A histidine sits partway along a helix of the target, flanked by hydrophobic side chains and offering a ring that can either pack or hydrogen-bond. The target is a ubiquinol-cytochrome c chaperone domain-containing protein from Pseudomonadota, and its partner here is a 64-residue minibinder. All structures and binding outcomes below are computed predictions, not laboratory measurements.

Target sequence: MDEKYLYIYNNLINYTRNKDLYKSLNRDDNFADRLTLFLLHFSFFLKNYKNEENKIILQEIYDFNFRQLELSIREIGYGDQSINKKMKDYINLFHSMVSEIHFWDNLNKSEKLKKFSIFLSDFNNIEDLLDYFEDFNEKLSKKTLNSFLKSVSNP

Starting binder: MTLLEFYKEKFKGATIEEAIEKYAKLLAKVTAAKLDGKETEYDPSHFEYLWSFLDFLDEKEAEQ

Folding the sequences together gives this model.
Amino acid sequence: MDEKYLYIYNNLINYTRNKDLYKSLNRDDNFADRLTLFLLHFSFFLKNYKNEENKIILQEIYDFNFRQLELSIREIGYGDQSINKKMKDYINLFHSMVSEIHFWDNLNKSEKLKKFSIFLSDFNNIEDLLDYFEDFNEKLSKKTLNSFLKSVSNP
Amino acid sequence: MTLLEFYKEKFKGATIEEAIEKYAKLLAKVTAAKLDGKETEYDPSHFEYLWSFLDFLDEKEAEQ
């Protein structure tokens, strides 16, 4: 049961391990930077797999991912009150991303760059990140959620 | 009251920006309560928190 959700979570996390994503920062990346990119990948994942067939599983993936996020924040050593506030802030950020990425295919490049500049305000060269996420979006669009899940079940 | 019925009542006529703010606050409150095992003002056993927001976005797209 948890294996399927853990696989999806780990795959989304693994995309954020690409060091090239952080090259436009003028500082070392931190947890918040990695989380921001995780949430952005997750928003494109939802955009591509939203349909009636996936309704229940997408809700379960959402619940699992935010539980894993909460556990990760606890492992860093934040106190309970701080964790609740951080979870609310990250959920707010994610829903903002989801609402913008929902309309992604209707946006021109200038509009896409404007949206990314808001979410990735600490990143200096967002055109490279836009190119990366356009490629990521295209790769997701060529698969179904079921084909993604079958690749987990069959090494 | 289902979560979907709650959303439709509370967010009727909202702009997308208003809905994001209200959804985020609501879902953060529900998520925190669910993790703590506490009751909320709507049924947290519903598995449609995310889907209700996605349906709202589809409705806003159709209105454009």
């Amino acid at each position: 049961m948890d294996e399927k959700y853990l696989y999806i979570y780990n795959n989304l996390i693994n995309y954020t391990r690409n060091k090239d994503l952080y090259k436009s920062l003028n500082r070392d990346d931190n947890f918040a930077d990695r989380l921001t990119l995780f949430l952005l990948h997750f928003s494109f994942f939802l955009k591509n797999y939203k349909n009636e067939e996936n309704k229940i599983i997408l809700q379960e993936i959402y619940d699992f991912n935010f539980r894993q996020l909460e556990l990760s924040i606890r492992e860093i050593g934040y106190g309970d009150q701080s964790i609740n506030k951080k979870m609310k802030d990250y959920i707010n950020l994610f829903h903002s991303m989801v609402s913008e990425i929902h309309f992604w295919d209707n946006l021109n490049k200038s509009e896409k760059l404007k949206k990314f500049s808001i979410f990735l305000s600490d990143f200096n060269n967002i055109e490279d990140l836009l190119d990366y996420f356009e490629d990521f979006n295209e790769k997701l669009s060529k698969k179904t959620l079921n084909s993604f899940l079958k690749s987990v079940s069959n090494p | 009251m289902t979560l979907l019925e709650f959303y439709k009542e509370k967010f009727k006529g909202a702009t997308i920006e208003e809905a994001i703010e209200k959804y985020a606050k609501l879902l953060a409150k529900v998520t925190a309560a669910k993790l703590d095992g506490k009751e909320t003002e709507y049924d947290p056993s519903h598995f449609e928190y995310l889907w209700s927001f996605l349906d709202f976005l589809d409705e806003k797209e159709a209105e454009q």

That histidine is H95. At the start, the binder's second helix lies along target residues K88 to S96, while its third reaches from around target K50 and Q59 to H102 and F103. Each design makes one change to the incumbent, the best binder so far.

## Design 1: A24K

A24K, in helix 2, brings a large predicted gain. The alanine packs against target N92; the longer lysine hydrogen-bonds to target S96 and forms a salt bridge with E100, which plausibly drives the improvement. The pose also shifts: binder Y23 gains a hydrogen bond to target H95, and binder L50 leaves target L46, L58 and Q59. This design becomes the incumbent.

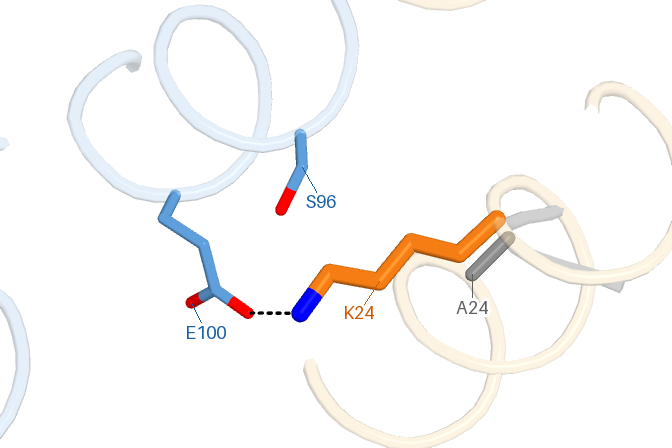
A24K with target S96 and E100, the old binder laid onto the new pose: old side chain gray, new one orange, target residues blue. Only one of the repeated predictions is pictured each time, with dashes for its possible hydrogen bonds; some don't hold up in repeat predictions, and the text doesn't count them.

## Design 2: I20G

I20G, a turn earlier in helix 2, ranks about level with the incumbent and is not kept. Glycine gives up the isoleucine's packing against target S99 and E100, and binder K24 loses its hydrogen bond to target S96. These contacts may be dispensable, or offset by binder H46 settling against target I91.

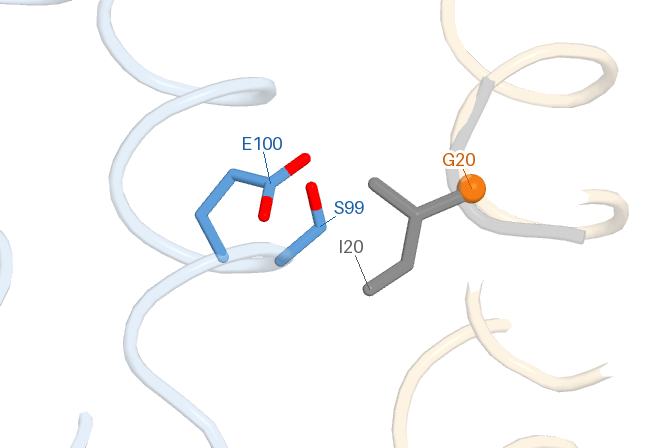
I20G beside target S99 and E100.

## Design 3: T31Q

Further along helix 2, T31Q makes no real difference. Threonine rests against target K88, I91 and N92 and hydrogen-bonds to N92. Glutamine keeps that bond and trades the I91 contact for a hydrogen bond to the K88 backbone, apparently an even exchange. T31 stays.

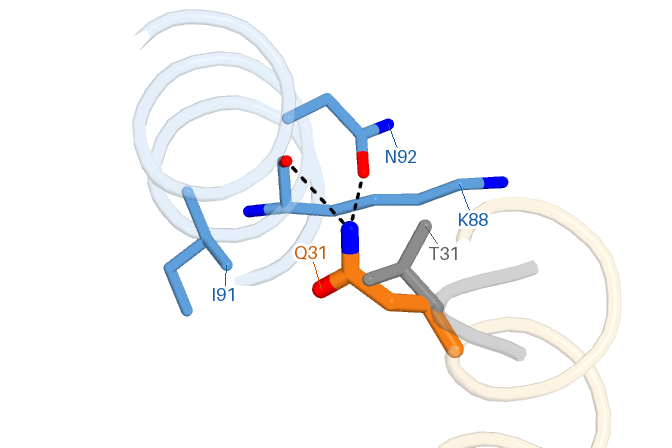
T31Q with target K88, I91 and N92.

## Design 4: L50S

L50S, in helix 3, produces a large predicted loss. In the incumbent, the leucine nestles against target F94, H95 and V98, whereas serine only grazes V98. A small polar side chain probably leaves this largely hydrophobic patch poorly covered. The leucine is retained.

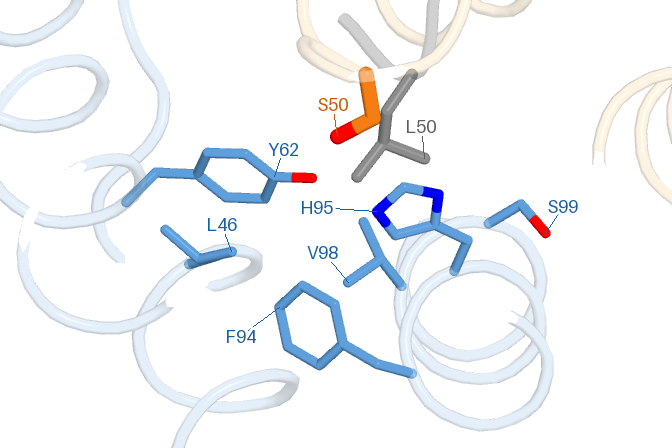
L50S among target L46, Y62, F94, H95, V98 and S99.

## Design 5: A32S

With A32S in helix 2, the binder ranks better. Alanine and serine both just brush target K88, so the local contact does not explain it. The benefit may lie elsewhere: binder D36 gains a salt bridge with target K88, while binder L35 and H46 pack against target M87 and I91, respectively. The incumbent now carries A24K and A32S.

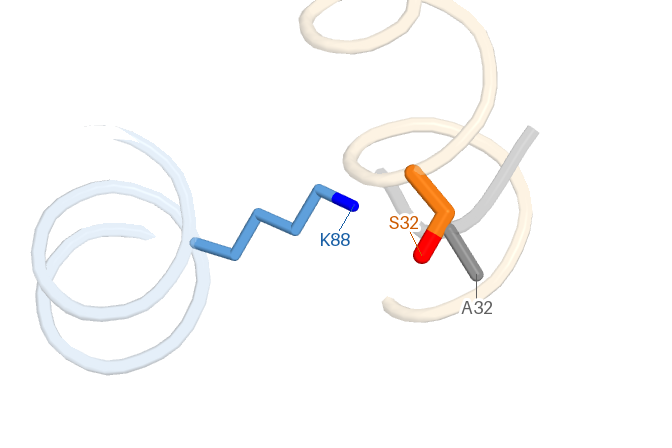
A32S next to target K88.

## Design 6: L27I

L27I leaves the ranking essentially unchanged. Both isomers lean from helix 2 onto target H95, and binder H46 now touches that histidine too. The ring seems to accept either hydrophobic shape, and the incumbent keeps L27.

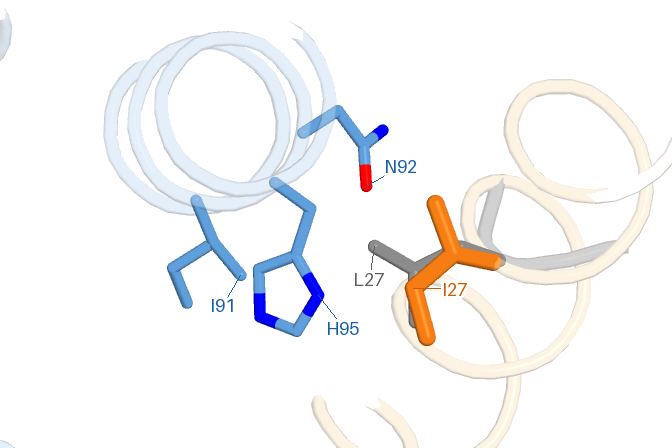
L27I with target I91, N92 and H95.

## Design 7: L54S

In helix 3, L54S comes out about even and is set aside. Leucine contacts target K50, V98 and H102; serine reaches only K50. New packing by binder Y23 on target H95 and S99, and by binder L50 on target L46, may compensate. The same swap that is costly one turn earlier is tolerated here.

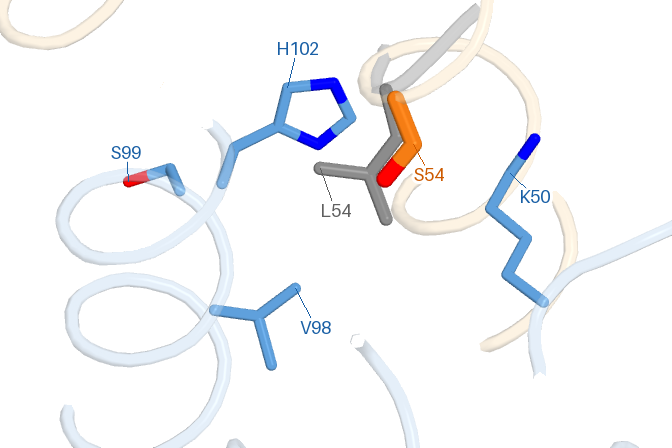
L54S near target K50, V98, S99 and H102.

## Design 8: E17W

E17W yields neither a predicted gain nor a loss. The helix 2 glutamate has no lasting contact with the target, while tryptophan reaches target L107 and K115. Binder I20, meanwhile, loses its packing on target E100. Extra contact at the rim does not automatically help, and E17 remains.

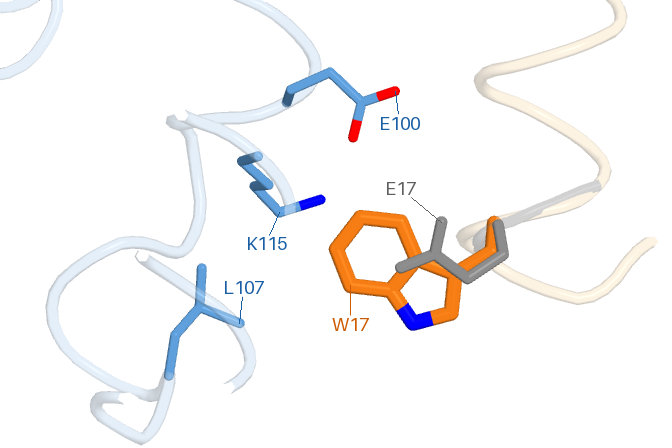
E17W with target E100, L107 and K115.

## Design 9: I20L

I20L ranks worse and is dropped. Leucine touches target S99 and E100 just as isoleucine does, but binder K24 loses its packing on target S96 and E100 and its hydrogen bond to S96. Since glycine is tolerated here, the likely trouble is that leucine's shape disturbs the neighboring lysine.

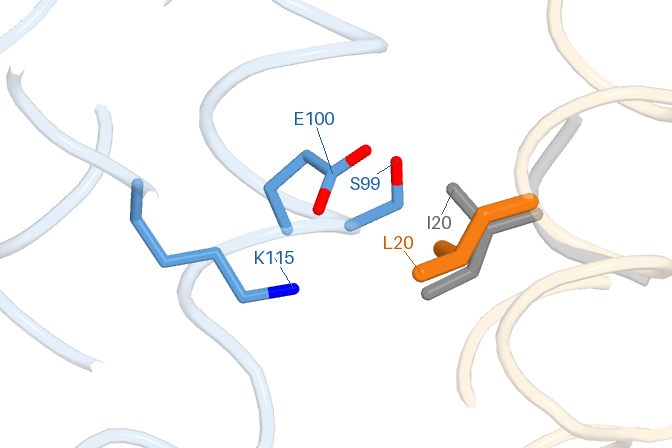
I20L beside target S99, E100 and K115.

## Design 10: D58T

The helix 3 change D58T gives a large predicted loss. Aspartate hydrogen-bonds to target H102, and threonine, neutral and branched close to the backbone, may be unable to stand in. The variant cannot be placed reliably on the target, so its contacts are unknown. D58 stays.

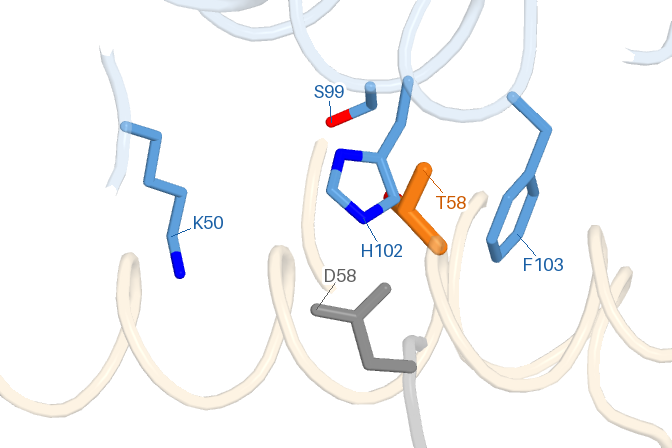
D58T laid onto the earlier design's pose, with target K50, S99, H102 and F103.

## Design 11: Y23S

Back in helix 2, Y23S ranks worse than the incumbent. Tyrosine hydrogen-bonds to target H95, while serine merely skims target S99. Serine has a hydroxyl too, but presumably holds it too close to the backbone to reach the histidine. The change is discarded.

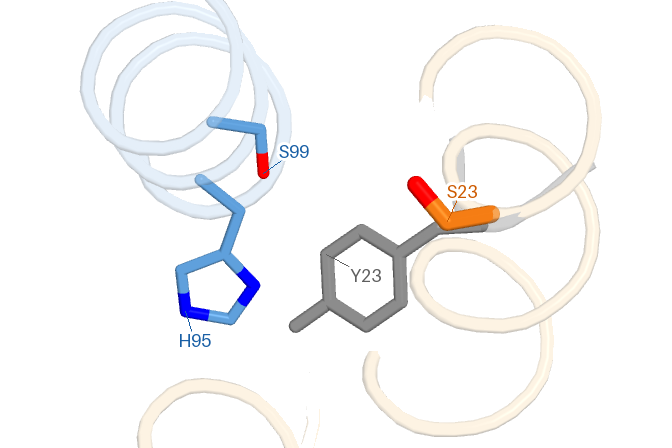
Y23S with target H95 and S99.

## Design 12: E61F

E61F, near the end of helix 3, roughly ties with the incumbent. Glutamate and phenylalanine both lie against target F103. Pairing aromatic rings might look attractive, but it brings no evident advantage at this edge of the site, and E61 is kept.

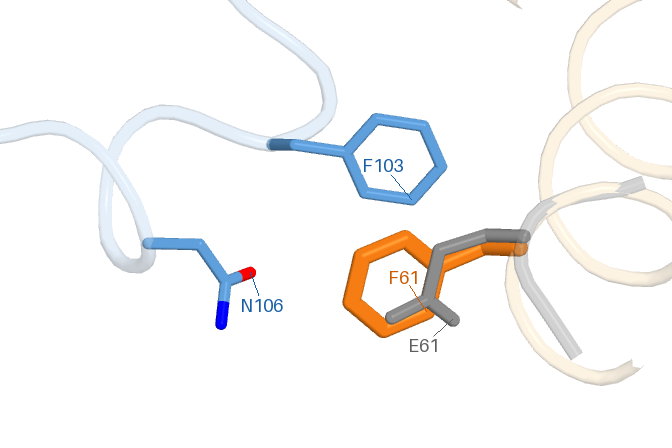
E61F near target F103 and N106.

## Design 13: D58Y

D58Y ranks far worse and is rejected. As with threonine, no trustworthy pose emerges, so the explanation is tentative. With both a small and a large neutral replacement faring badly, the aspartate's compact carboxylate and its hydrogen bond to target H102 look important.

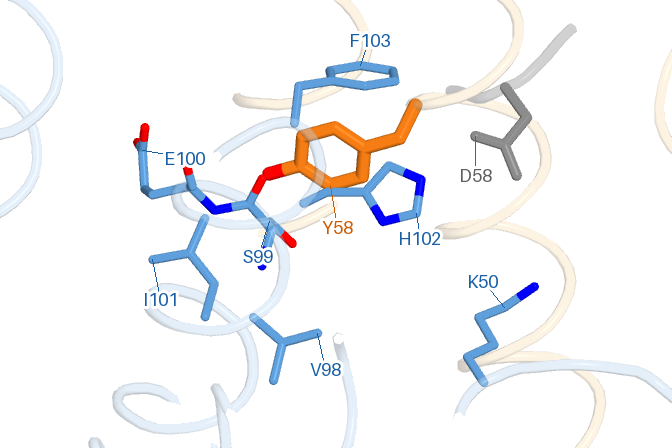
D58Y laid onto the earlier design's pose, with target K50 and V98 through F103.

## Design 14: L57I

The prediction hardly moves for L57I. From helix 3, either side chain sits against target H102 and F103, suggesting that these rings are indifferent to where a hydrophobic partner of this size branches. The incumbent stands.

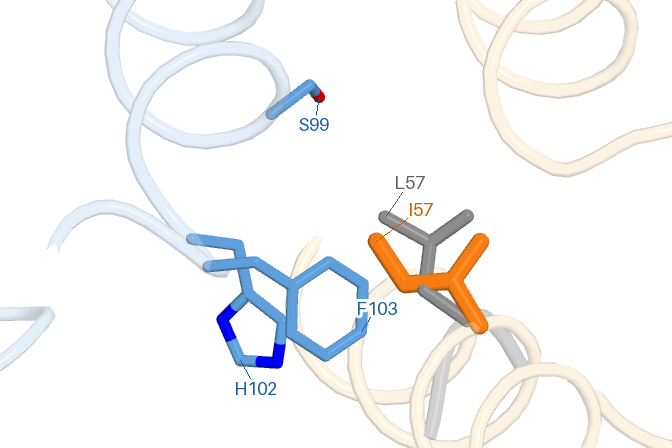
L57I with target S99, H102 and F103.

## Design 15: L54E

L54E ranks about the same and is not adopted. Glutamate preserves the leucine's contacts with target K50, V98 and H102 and adds a hydrogen bond to H102. The cost of partly burying a charge may cancel that bond, or, as serine also suggests, this position may simply be permissive.

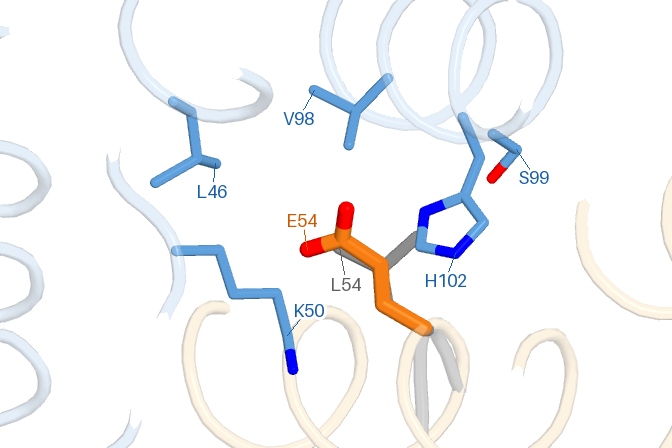
L54E among target L46, K50, V98, S99 and H102.

## Design 16: K24Y

A large predicted loss follows from K24Y. Tyrosine packs against target N92 and S96 but lacks the lysine's hydrogen bond to S96 and salt bridge with E100. Binder D36 also loses its salt bridge to target K88. Alanine and tyrosine both fall well short of lysine, which points to positive charge rather than bulk. K24 stays.

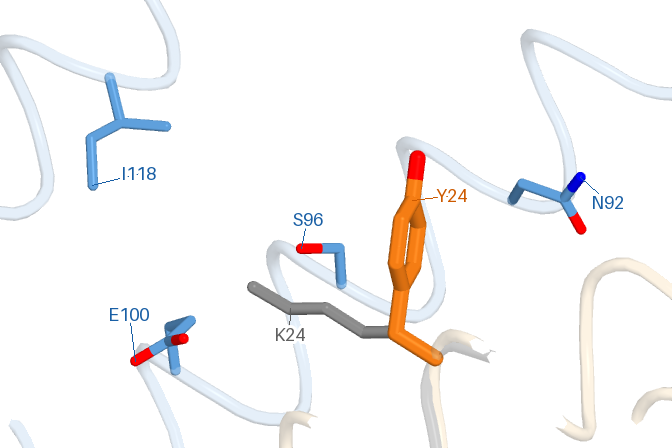
K24Y with target N92, S96, E100 and I118.

## Design 17: Y23F

Y23F, which removes only a hydroxyl, ranks far worse. The ring now rests on target S99 with no hydrogen bond to H95, and binder L35 loses contact with target I91. Serine forfeits the same bond, supporting its importance, though the contacts do not clearly explain why phenylalanine costs more. The tyrosine is retained.

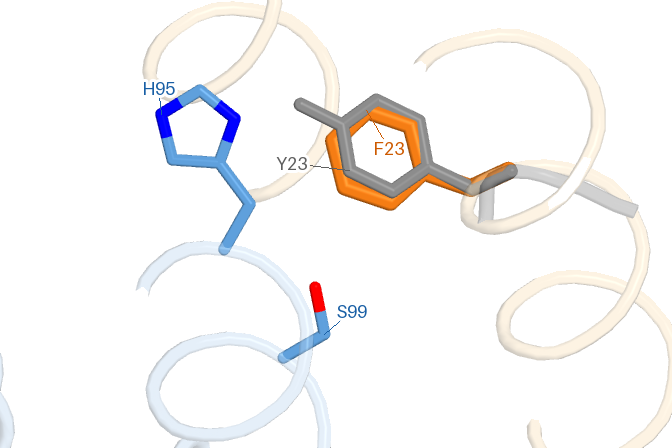
Y23F beside target H95 and S99.

## Design 18: S45A

S45A, in the loop before helix 3, is a predicted loss and is not kept. Serine lightly touches target Q59, and alanine has no persistent contact. Binder Y42 gains packing on target Y62 and D63, but binder T31, L35 and H46 all lose theirs on target I91, so the effect is probably indirect.

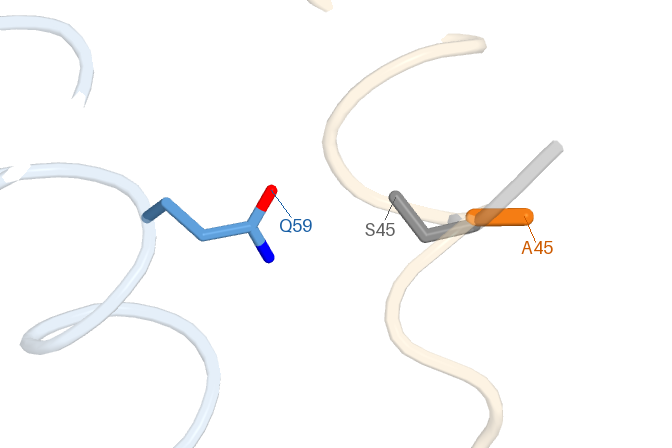
S45A near target Q59.

## What the target wants

The best binder is design 5, which carries A24K and A32S and ranks far better than the start, with a confidently predicted interface.

Final binder: MTLLEFYKEKFKGATIEEAIEKYKKLLAKVTSAKLDGKETEYDPSHFEYLWSFLDFLDEKEAEQ

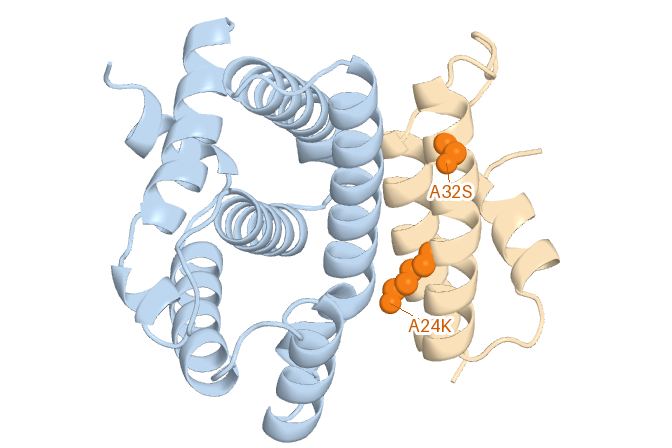
The final complex, with the target pale blue, the binder pale orange and the changed side chains, K24 and S32, as orange spheres.

The predictions favor specific partners along the target helix that carries H95. On the binder, these are a lysine at 24 for target S96 and E100, a tyrosine at 23 whose hydroxyl reaches H95, a hydrophobic leucine at 50 against H95 and V98, and an aspartate at 58 for H102. Serines at binder positions 32 and 45 are also preferred to alanine, perhaps because they help seat other residues around target K88 and I91.

Binder positions 17, 27, 31, 54, 57 and 61 accept the replacements tried without improving, and position 20 tolerates glycine but fares worse with leucine. The changes to avoid are those that shrink L50 to a small polar residue or give up the polar pairings of Y23, K24 or D58, even in exchange for an aromatic ring.